Interviewer: The target is an HMA domain-containing protein from Myxococcota: MPVVRRLFPLALCLALLMGCRGEPQIMRVELAVAGMTCDSCVQAITHEVGRLEGVRSVEVDLEAGTAVVTFTQGEIELAAIEQTIEKIGYDAEPGVATVENP

The starting binder is a nanobody, numbered sequentially: EVQLVESGGGLVQPGGSLRLSCAASGFPISESLTSWVRQAPGKGLEWVSYITSKGEFVNYADSVKGRFTISRDNSKNTLYLQMNSLRAEDTASYYCARDSRKSGPGAVWGQGTLVTVSS

Computed backbone of the complex, before any changes:
């Protein structure tokens, strides 16, 4: 038991440091969005995705047919972003979400 | 073959109401994002409102929020804009628009209907 007691204070200090740094990660995803041909679709995607709790930014490129979304991990799931675009009326195919911070 | 025809514009006093209609032909209005856009005399186009293909999302420009209501009647293939508490700054030509699902320039537009708000 003495080894456990001495390791326990060190583990507590490390856990406190990690707990103090427990920020949610900012994620970035690019979605291929088929069928966008007008400014109203840019307005709708920017607004409806941008209003989702946990979404931090939305950038729509009409010419490229893409939407780039940054969001807070754990506050919103990628599937909800995709489903919102599809409810607007467009097919959305997400790429791999990556950590934005580094 | 795809057409949008706006109607219901006219002269109205401040505080009055109008309902604009947009009759669609050549496509089901329920299959596209559709919107209202306006152009005041001598100014650029201003987006007013949209309704999504399944009607799950409806939104408005801040300048009209709380006063205007977009709706549609799928059985009549018609989009509506109910405009209440009209102001002089609402004076514009109003167009309905459909997002183009094919490559090509811009949305499909109607001819517009003029709304004049003046005492």
């Amino acid at each position: 038991m003495p080894v456990v007691r001495r390791l326990f204070p060190l583990a507590l200090c490390l856990a406190l440091l990690m707990g103090c740094r427990g920020e949610p990660q900012i994620m970035r995803v690019e979605l291929a969005v088929a069928g966008m041909t007008c400014d109203s679709c840019v307005q709708a995607i920017t607004h409806e995705v941008g209003r989702l709790e946990g979404v931090r930014s939305v950038e729509v490129d009409l010419e490229a047919g893409t939407a780039v979304v940054t969001f807070t991990q754990g506050e919103i799931e990628l599937a909800a972003i995709e489903q919102t675009i599809e409810k607007i009326g467009y097919d959305a195919e997400p790429g791999v979400a990556t950590v934005e911070n580094p | 073959e795809v057409q949008l025809v706006e109607s219901g514009g006219g002269l109205v006093q401040p505080g009055g109401s109008l309902r604009l209609s947009c009759a669609a032909s050549g496509f089901p209005i329920s299959e596209s994002l559709t919107s209202w856009v306006r152009q005041a005399p001598g100014k650029g186009l201003e987006w007013v409102s949209y309704i999504t293909s399944k009607g799950e999302f409806v939104n408005y420009a801040d300048s009209v929020k709380g006063r205007f209501t977009i709706s549609r009647d799928n059985s009549k293939n018609t989009l509506y804009l109910q405009m209440n508490s009209l102001r002089a700054e609402d004076t514009a030509s109003y167009y309905c628009a459909r997002d183009s699902r094919k490559s090509g320039p811009g949305a499909v537009w109607g001819q517009g209907t003029l709304v004049t708000v003046s005492s």

Designer: Every structure and binding effect here is computed rather than measured.

Interviewer: Is it true that K102G, in the binder's CDR3, would leave binding unaffected?

Designer: Yes, predicted binding is essentially unaffected. Neither version docks convincingly, so removing the charged side chain cannot be tied to any contact. The parent sequence stays.

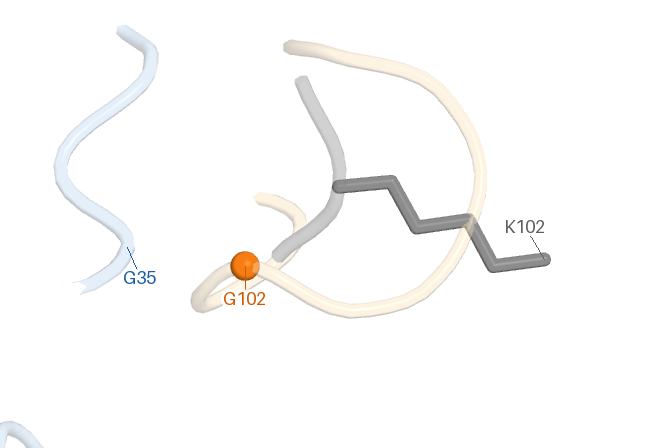
K102G near target G35, with the old side chain gray, the new one orange and target residues blue. Each close-up shows one of several predicted models, with close polar atoms joined by dashes; some don't hold up in repeat predictions, and the text doesn't count them.

Interviewer: Does D99L, also in CDR3, disrupt association?

Designer: Yes, modelled association suffers. An acid becomes hydrophobic, but without a reliable pose the cause is unclear.

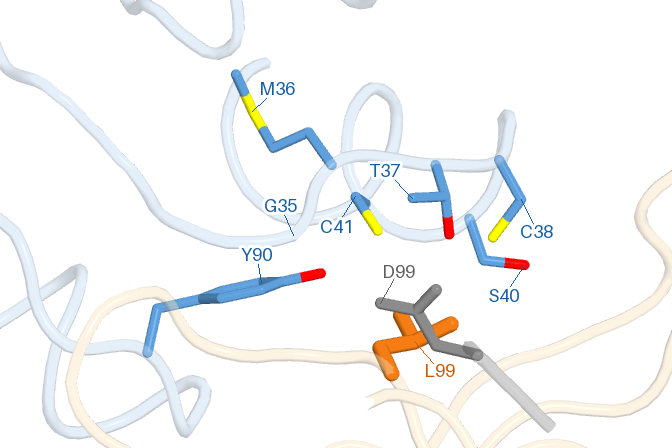
D99L with target T37, C38 and Y90.

Interviewer: Characterise the outcome of F57H in CDR2.

Designer: Impaired binding is predicted. The ring becomes smaller and more polar, and placement remains uncertain.

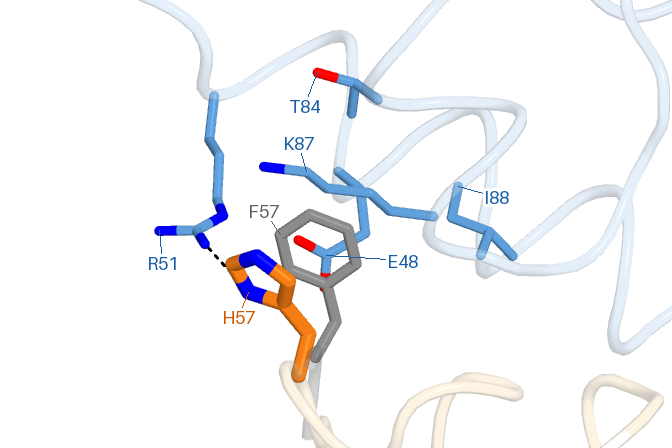
F57H with target E48 and R51.

Interviewer: Your verdict on D99N: a help, a hindrance or neither?

Designer: A predicted hindrance. Asparagine keeps the shape but drops the charge, which may therefore matter, though no dependable contacts show why.

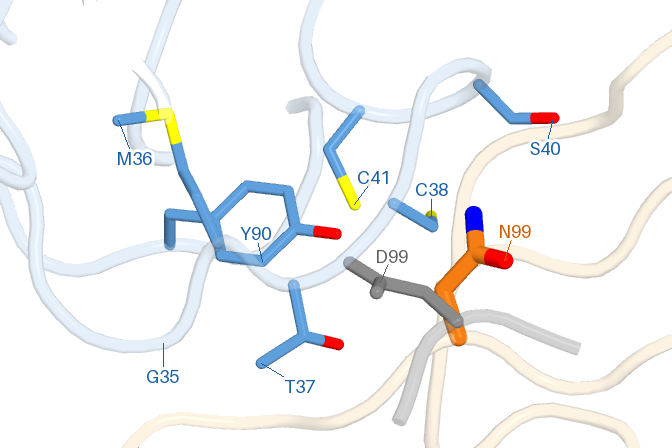
D99N with target T37, C38 and Y90.

Interviewer: Would K102H leave binding unaffected?

Designer: Yes, essentially, in the prediction. Like glycine, histidine leaves the docking unresolved, and lysine stays.

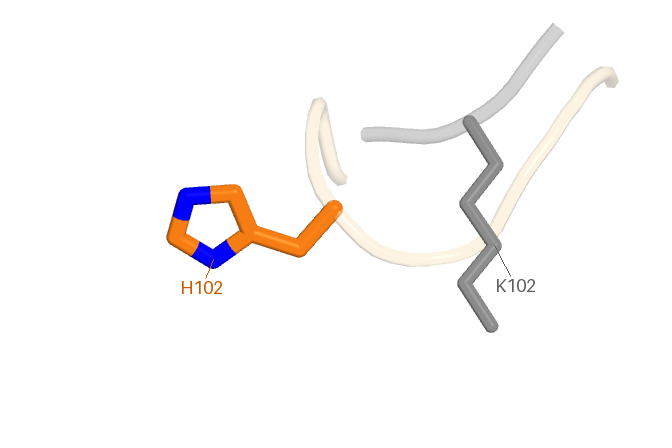
K102H, with the old binder laid onto the new pose and no target residue close enough to draw.

Interviewer: Does L33Q+Y50I+S53F disrupt association?

Designer: Yes, according to the model. CDR1 gains an amide while CDR2 becomes more hydrophobic, but no trustworthy interface explains the decline.

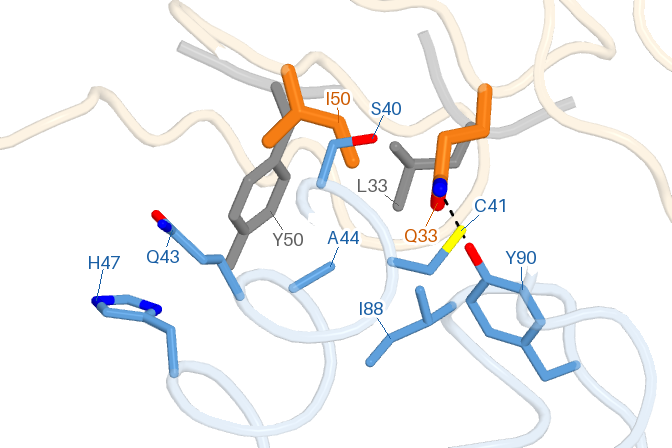
Y50I and L33Q with target S40, A44 and I88.

Interviewer: Characterise Y50Q+N59S+S100L.

Designer: Impaired predicted binding. CDR2 loses a ring and CDR3 gains bulk, with the pose still unsettled.

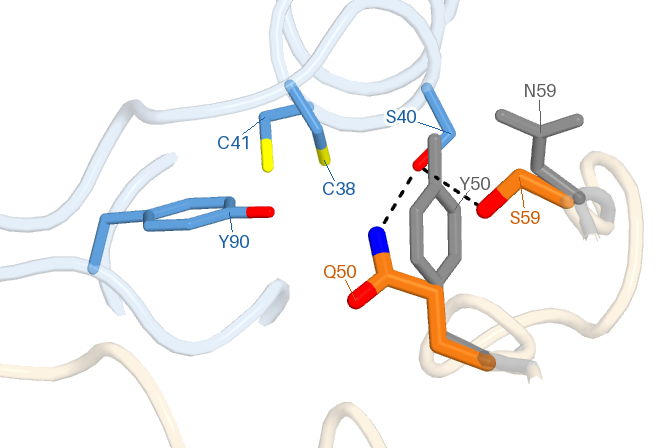
Y50Q and N59S with target S40 and Y90, the old binder laid onto the new pose.

Interviewer: Does L33I+Y50N+E56D help, hinder or do neither?

Designer: It is expected to hinder, again without interpretable contacts. Each variant replacing binder Y50 has fared worse, but always alongside other replacements. The starting binder remains the parent sequence.

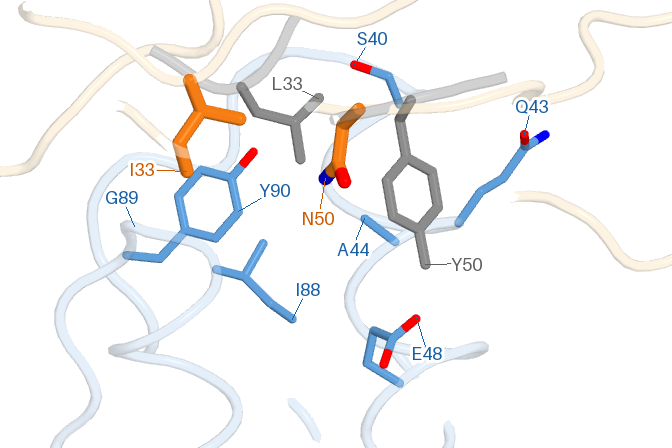
Y50N and L33I with target A44, E48 and I88.

Interviewer: Is it true that F57S+S100G+S103K would leave binding unaffected?

Designer: No, predicted binding rises, and a credible pose emerges. Binder S57 hydrogen-bonds to E48 and R51 on a target helix, plausibly suiting these charged partners better than phenylalanine does. In CDR3, G100 lightly brushes the target loops around G35 and Y90, while K103 makes no lasting contact. No single replacement can take the credit, and together they form the new parent sequence.

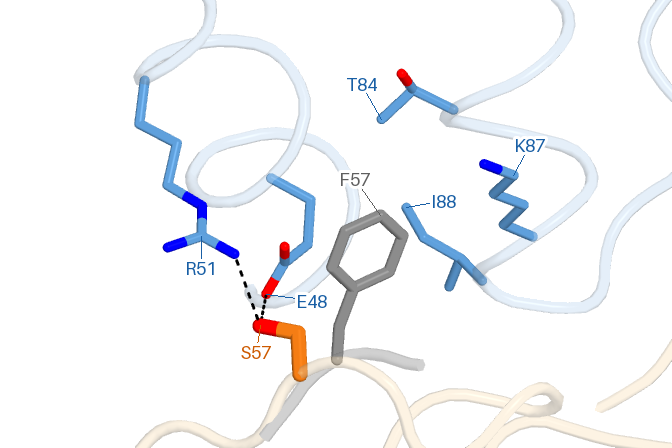
F57S with target E48 and R51.

Interviewer: Does S53A in CDR2 disrupt association?

Designer: No, modelled association is promoted, and alanine is carried forward. Both residues hydrogen-bond backbone to backbone with target I88, which needs no side-chain hydroxyl. Binder R101 loses its packing against target G89, so the contacts do not explain the gain.

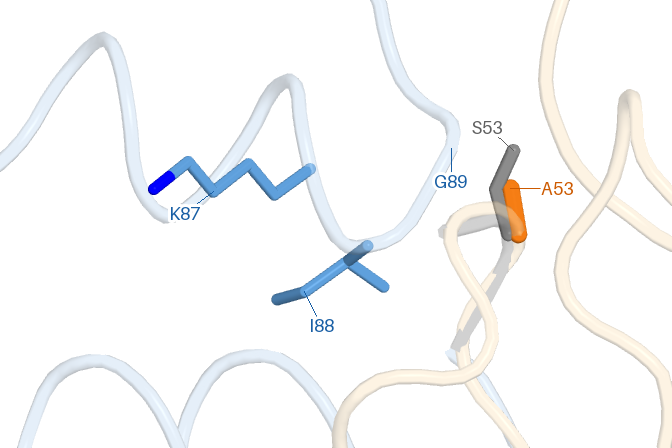
S53A with target K87, I88 and G89.

Interviewer: Characterise D99N in this parent sequence.

Designer: Severely impaired predicted binding, with no reliable pose left. Binder D99 nestles against target M36, T37, C38 and Y90, hydrogen-bonding to T37 and to the backbone of T37 and C38. A carboxylate is well suited to accepting bonds from backbone NH groups, and the neutral amide probably cannot match it.

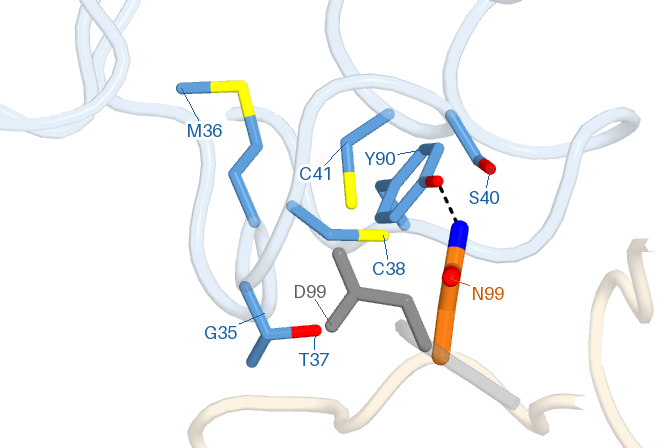
D99N with target M36, T37, C38 and Y90.

Interviewer: And your verdict on D99R?

Designer: A major predicted hindrance, and the docking again becomes uncertain. Arginine is long, positive and a hydrogen-bond donor, presumably a poor fit where aspartate engages target T37 and C38.

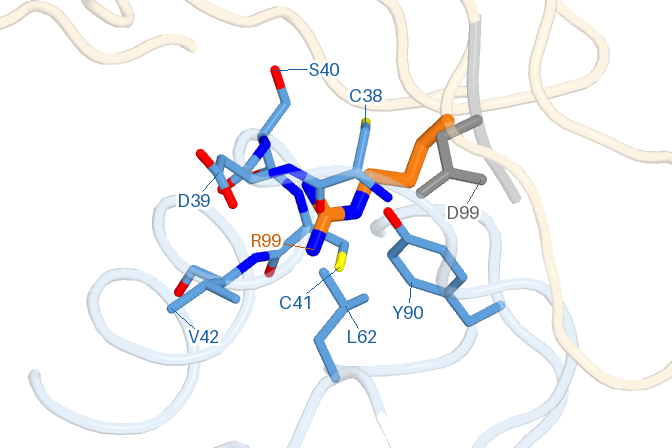
D99R with target C38, S40 and Y90, the variant laid onto the earlier design's pose.

Interviewer: Would S57D+D99L+G106A leave binding unaffected?

Designer: No, computed binding drops sharply and the pose is lost. Leucine cannot make D99's side-chain hydrogen bonds, and an acid at binder position 57 might repel target E48, the serine's partner. G106, in CDR3, has no steady contact to lose. Their separate effects are unknown.

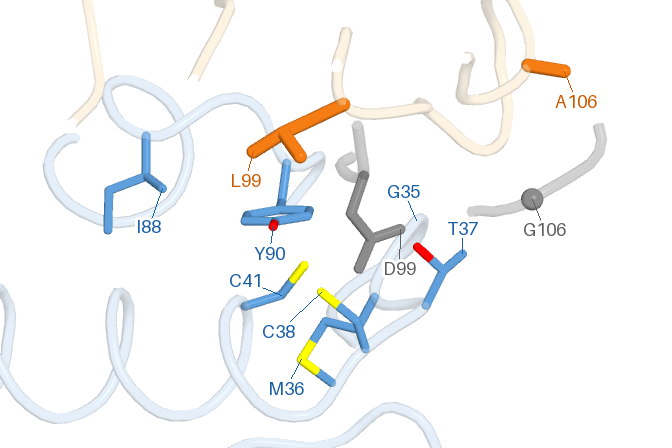
D99L and G106A with target T37, C38 and Y90.

Interviewer: Does T52L+D99M+G100Q disrupt association?

Designer: Yes, in the prediction. In CDR2, L52 keeps threonine's contact with target E48 but loses I88. M99 only grazes the target, without aspartate's hydrogen bonds, and Q100 gives up glycine's backbone bond to target G35. Binder L33 also comes away from target S40, I88 and Y90. A new salt bridge from binder K102 to target D91 apparently cannot compensate, so the S53A variant remains the parent sequence.

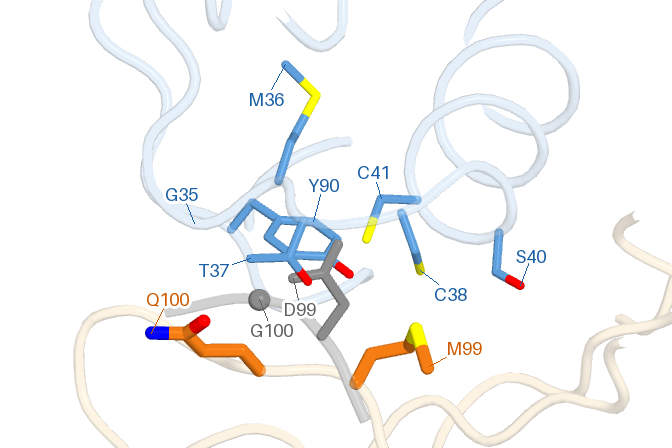
D99M and G100Q with target G35, T37 and Y90.

Interviewer: Characterise K54I in CDR2.

Designer: Improved predicted binding, so isoleucine is kept. Either residue lies against target K87 and shares a backbone hydrogen bond with it. With those contacts unchanged, I infer a benefit from removing a positive charge beside the target's lysine while keeping nonpolar contact.

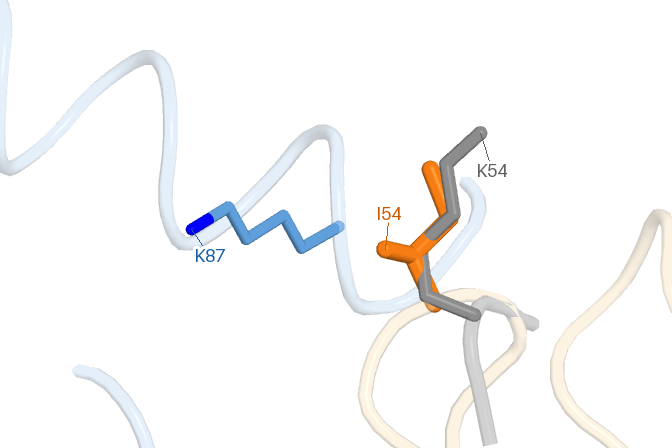
K54I with target K87.

Interviewer: Is E31D+S32Y+R101N a help, a hindrance or neither?

Designer: A predicted help, giving the next parent sequence. In CDR1, positions 31 and 32 only skim target G89 and I88 respectively, before and after. In this comparison binder R101 rests against target G89 and forms a salt bridge with D91, whereas N101 hydrogen-bonds to the G89 backbone. Binder K102 gains a backbone bond to D91, while A107 loses one to target T37. The shorter amide may fit this loop better, but no variant isolates it.

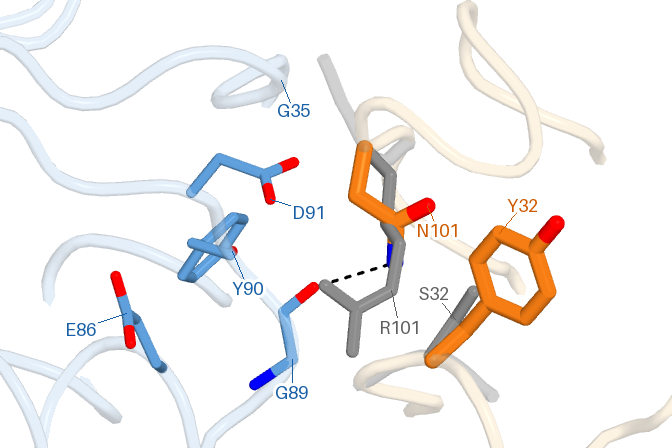
R101N and S32Y with target G89, Y90 and D91.

Interviewer: Is it true that K102I would leave binding unaffected?

Designer: No, predicted binding falls steeply. Isoleucine still touches target D91 but loses lysine's backbone hydrogen bond to it. Its branching may distort the loop, and it removes a positive charge beside an acid. The earlier tolerance of glycine and histidine probably reflects a binder with no settled pose to lose.

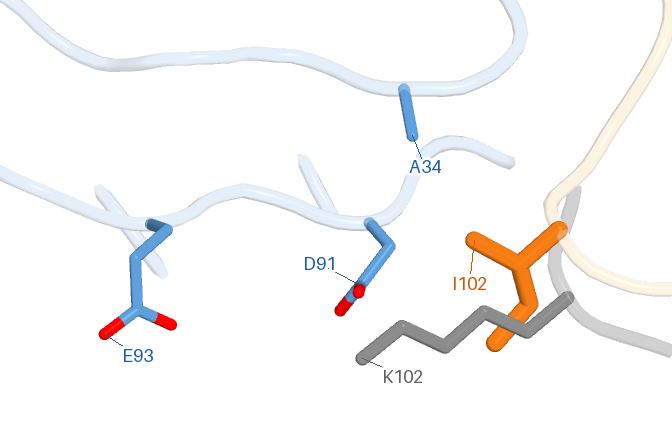
K102I with target D91 and E93.

Interviewer: Does L33F+S57A+G100S disrupt association?

Designer: Yes, severely in the model. Binder F33 keeps leucine's contacts and adds target C41, but A57 cannot hydrogen-bond to target E48 and R51, and S100 loses the backbone bond to target G35. Binder T52 leaves E48, and binder A53 and K102 lose their backbone bonds to target K87 and D91. Crowding could contribute, though the replacements cannot be judged separately. The parent sequence stays.

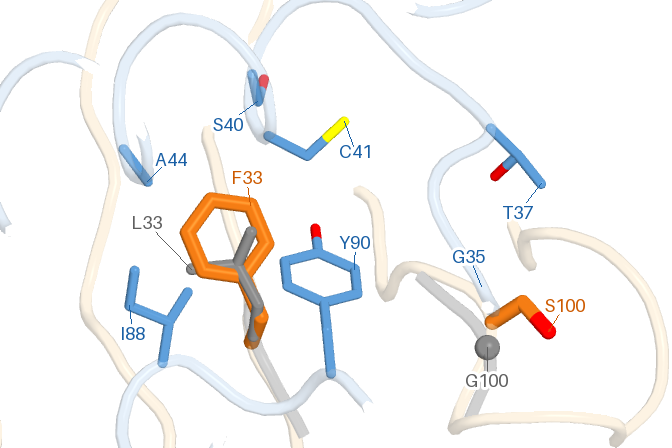
L33F and G100S with target G35, C41, I88 and Y90.

Interviewer: Which design comes out best overall?

Designer: The one carrying E31D+S32Y+S53A+K54I+F57S+S100G+R101N+S103K. It is predicted to bind far better than the start, with moderate confidence in its interface.

Its sequence is: EVQLVESGGGLVQPGGSLRLSCAASGFPISDYLTSWVRQAPGKGLEWVSYITAIGESVNYADSVKGRFTISRDNSKNTLYLQMNSLRAEDTASYYCARDGNKKGPGAVWGQGTLVTVSS

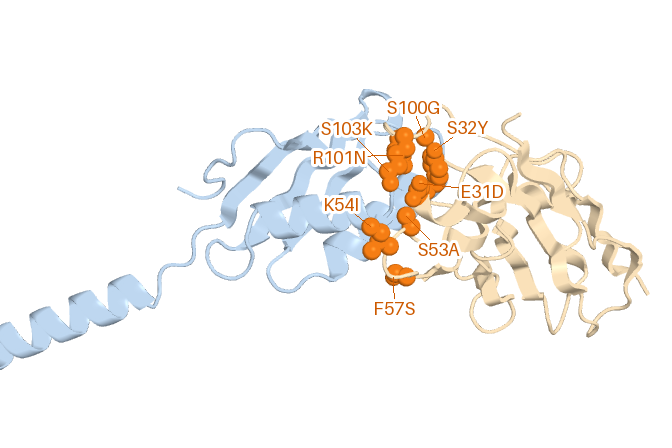
The final complex, with the target pale blue, the binder pale orange and side chains differing from the start as orange spheres.

Interviewer: What does this target want from a binder?

Designer: The predictions favor aspartate at binder position 99, hydrogen-bonding to target T37 and Y90; every variant replacing it fares worse. Beside it, they favor G100, N101 and K102, whose hydrogen bonds to target G35, G89 and D91 all involve backbone atoms.

Along the target's helices, they favor leucine at binder position 33 against S40, A44, I88 and Y90, with binder Y50, T52 and a small polar S57 around target E48. Those preferences, like G100 and N101, rest on combined replacements. Small A53 and hydrophobic I54, each supported individually, bond through their backbones at target K87 and I88. Binder S35, framework W47 and N59 add untested contacts around target S40, Q43 and H47.

The predictions argue against neutralising or reversing the charge at 99, placing isoleucine at 102 or keeping lysine at 54. More tentatively, they disfavor adding bulk at 100 or removing the hydroxyl at 57.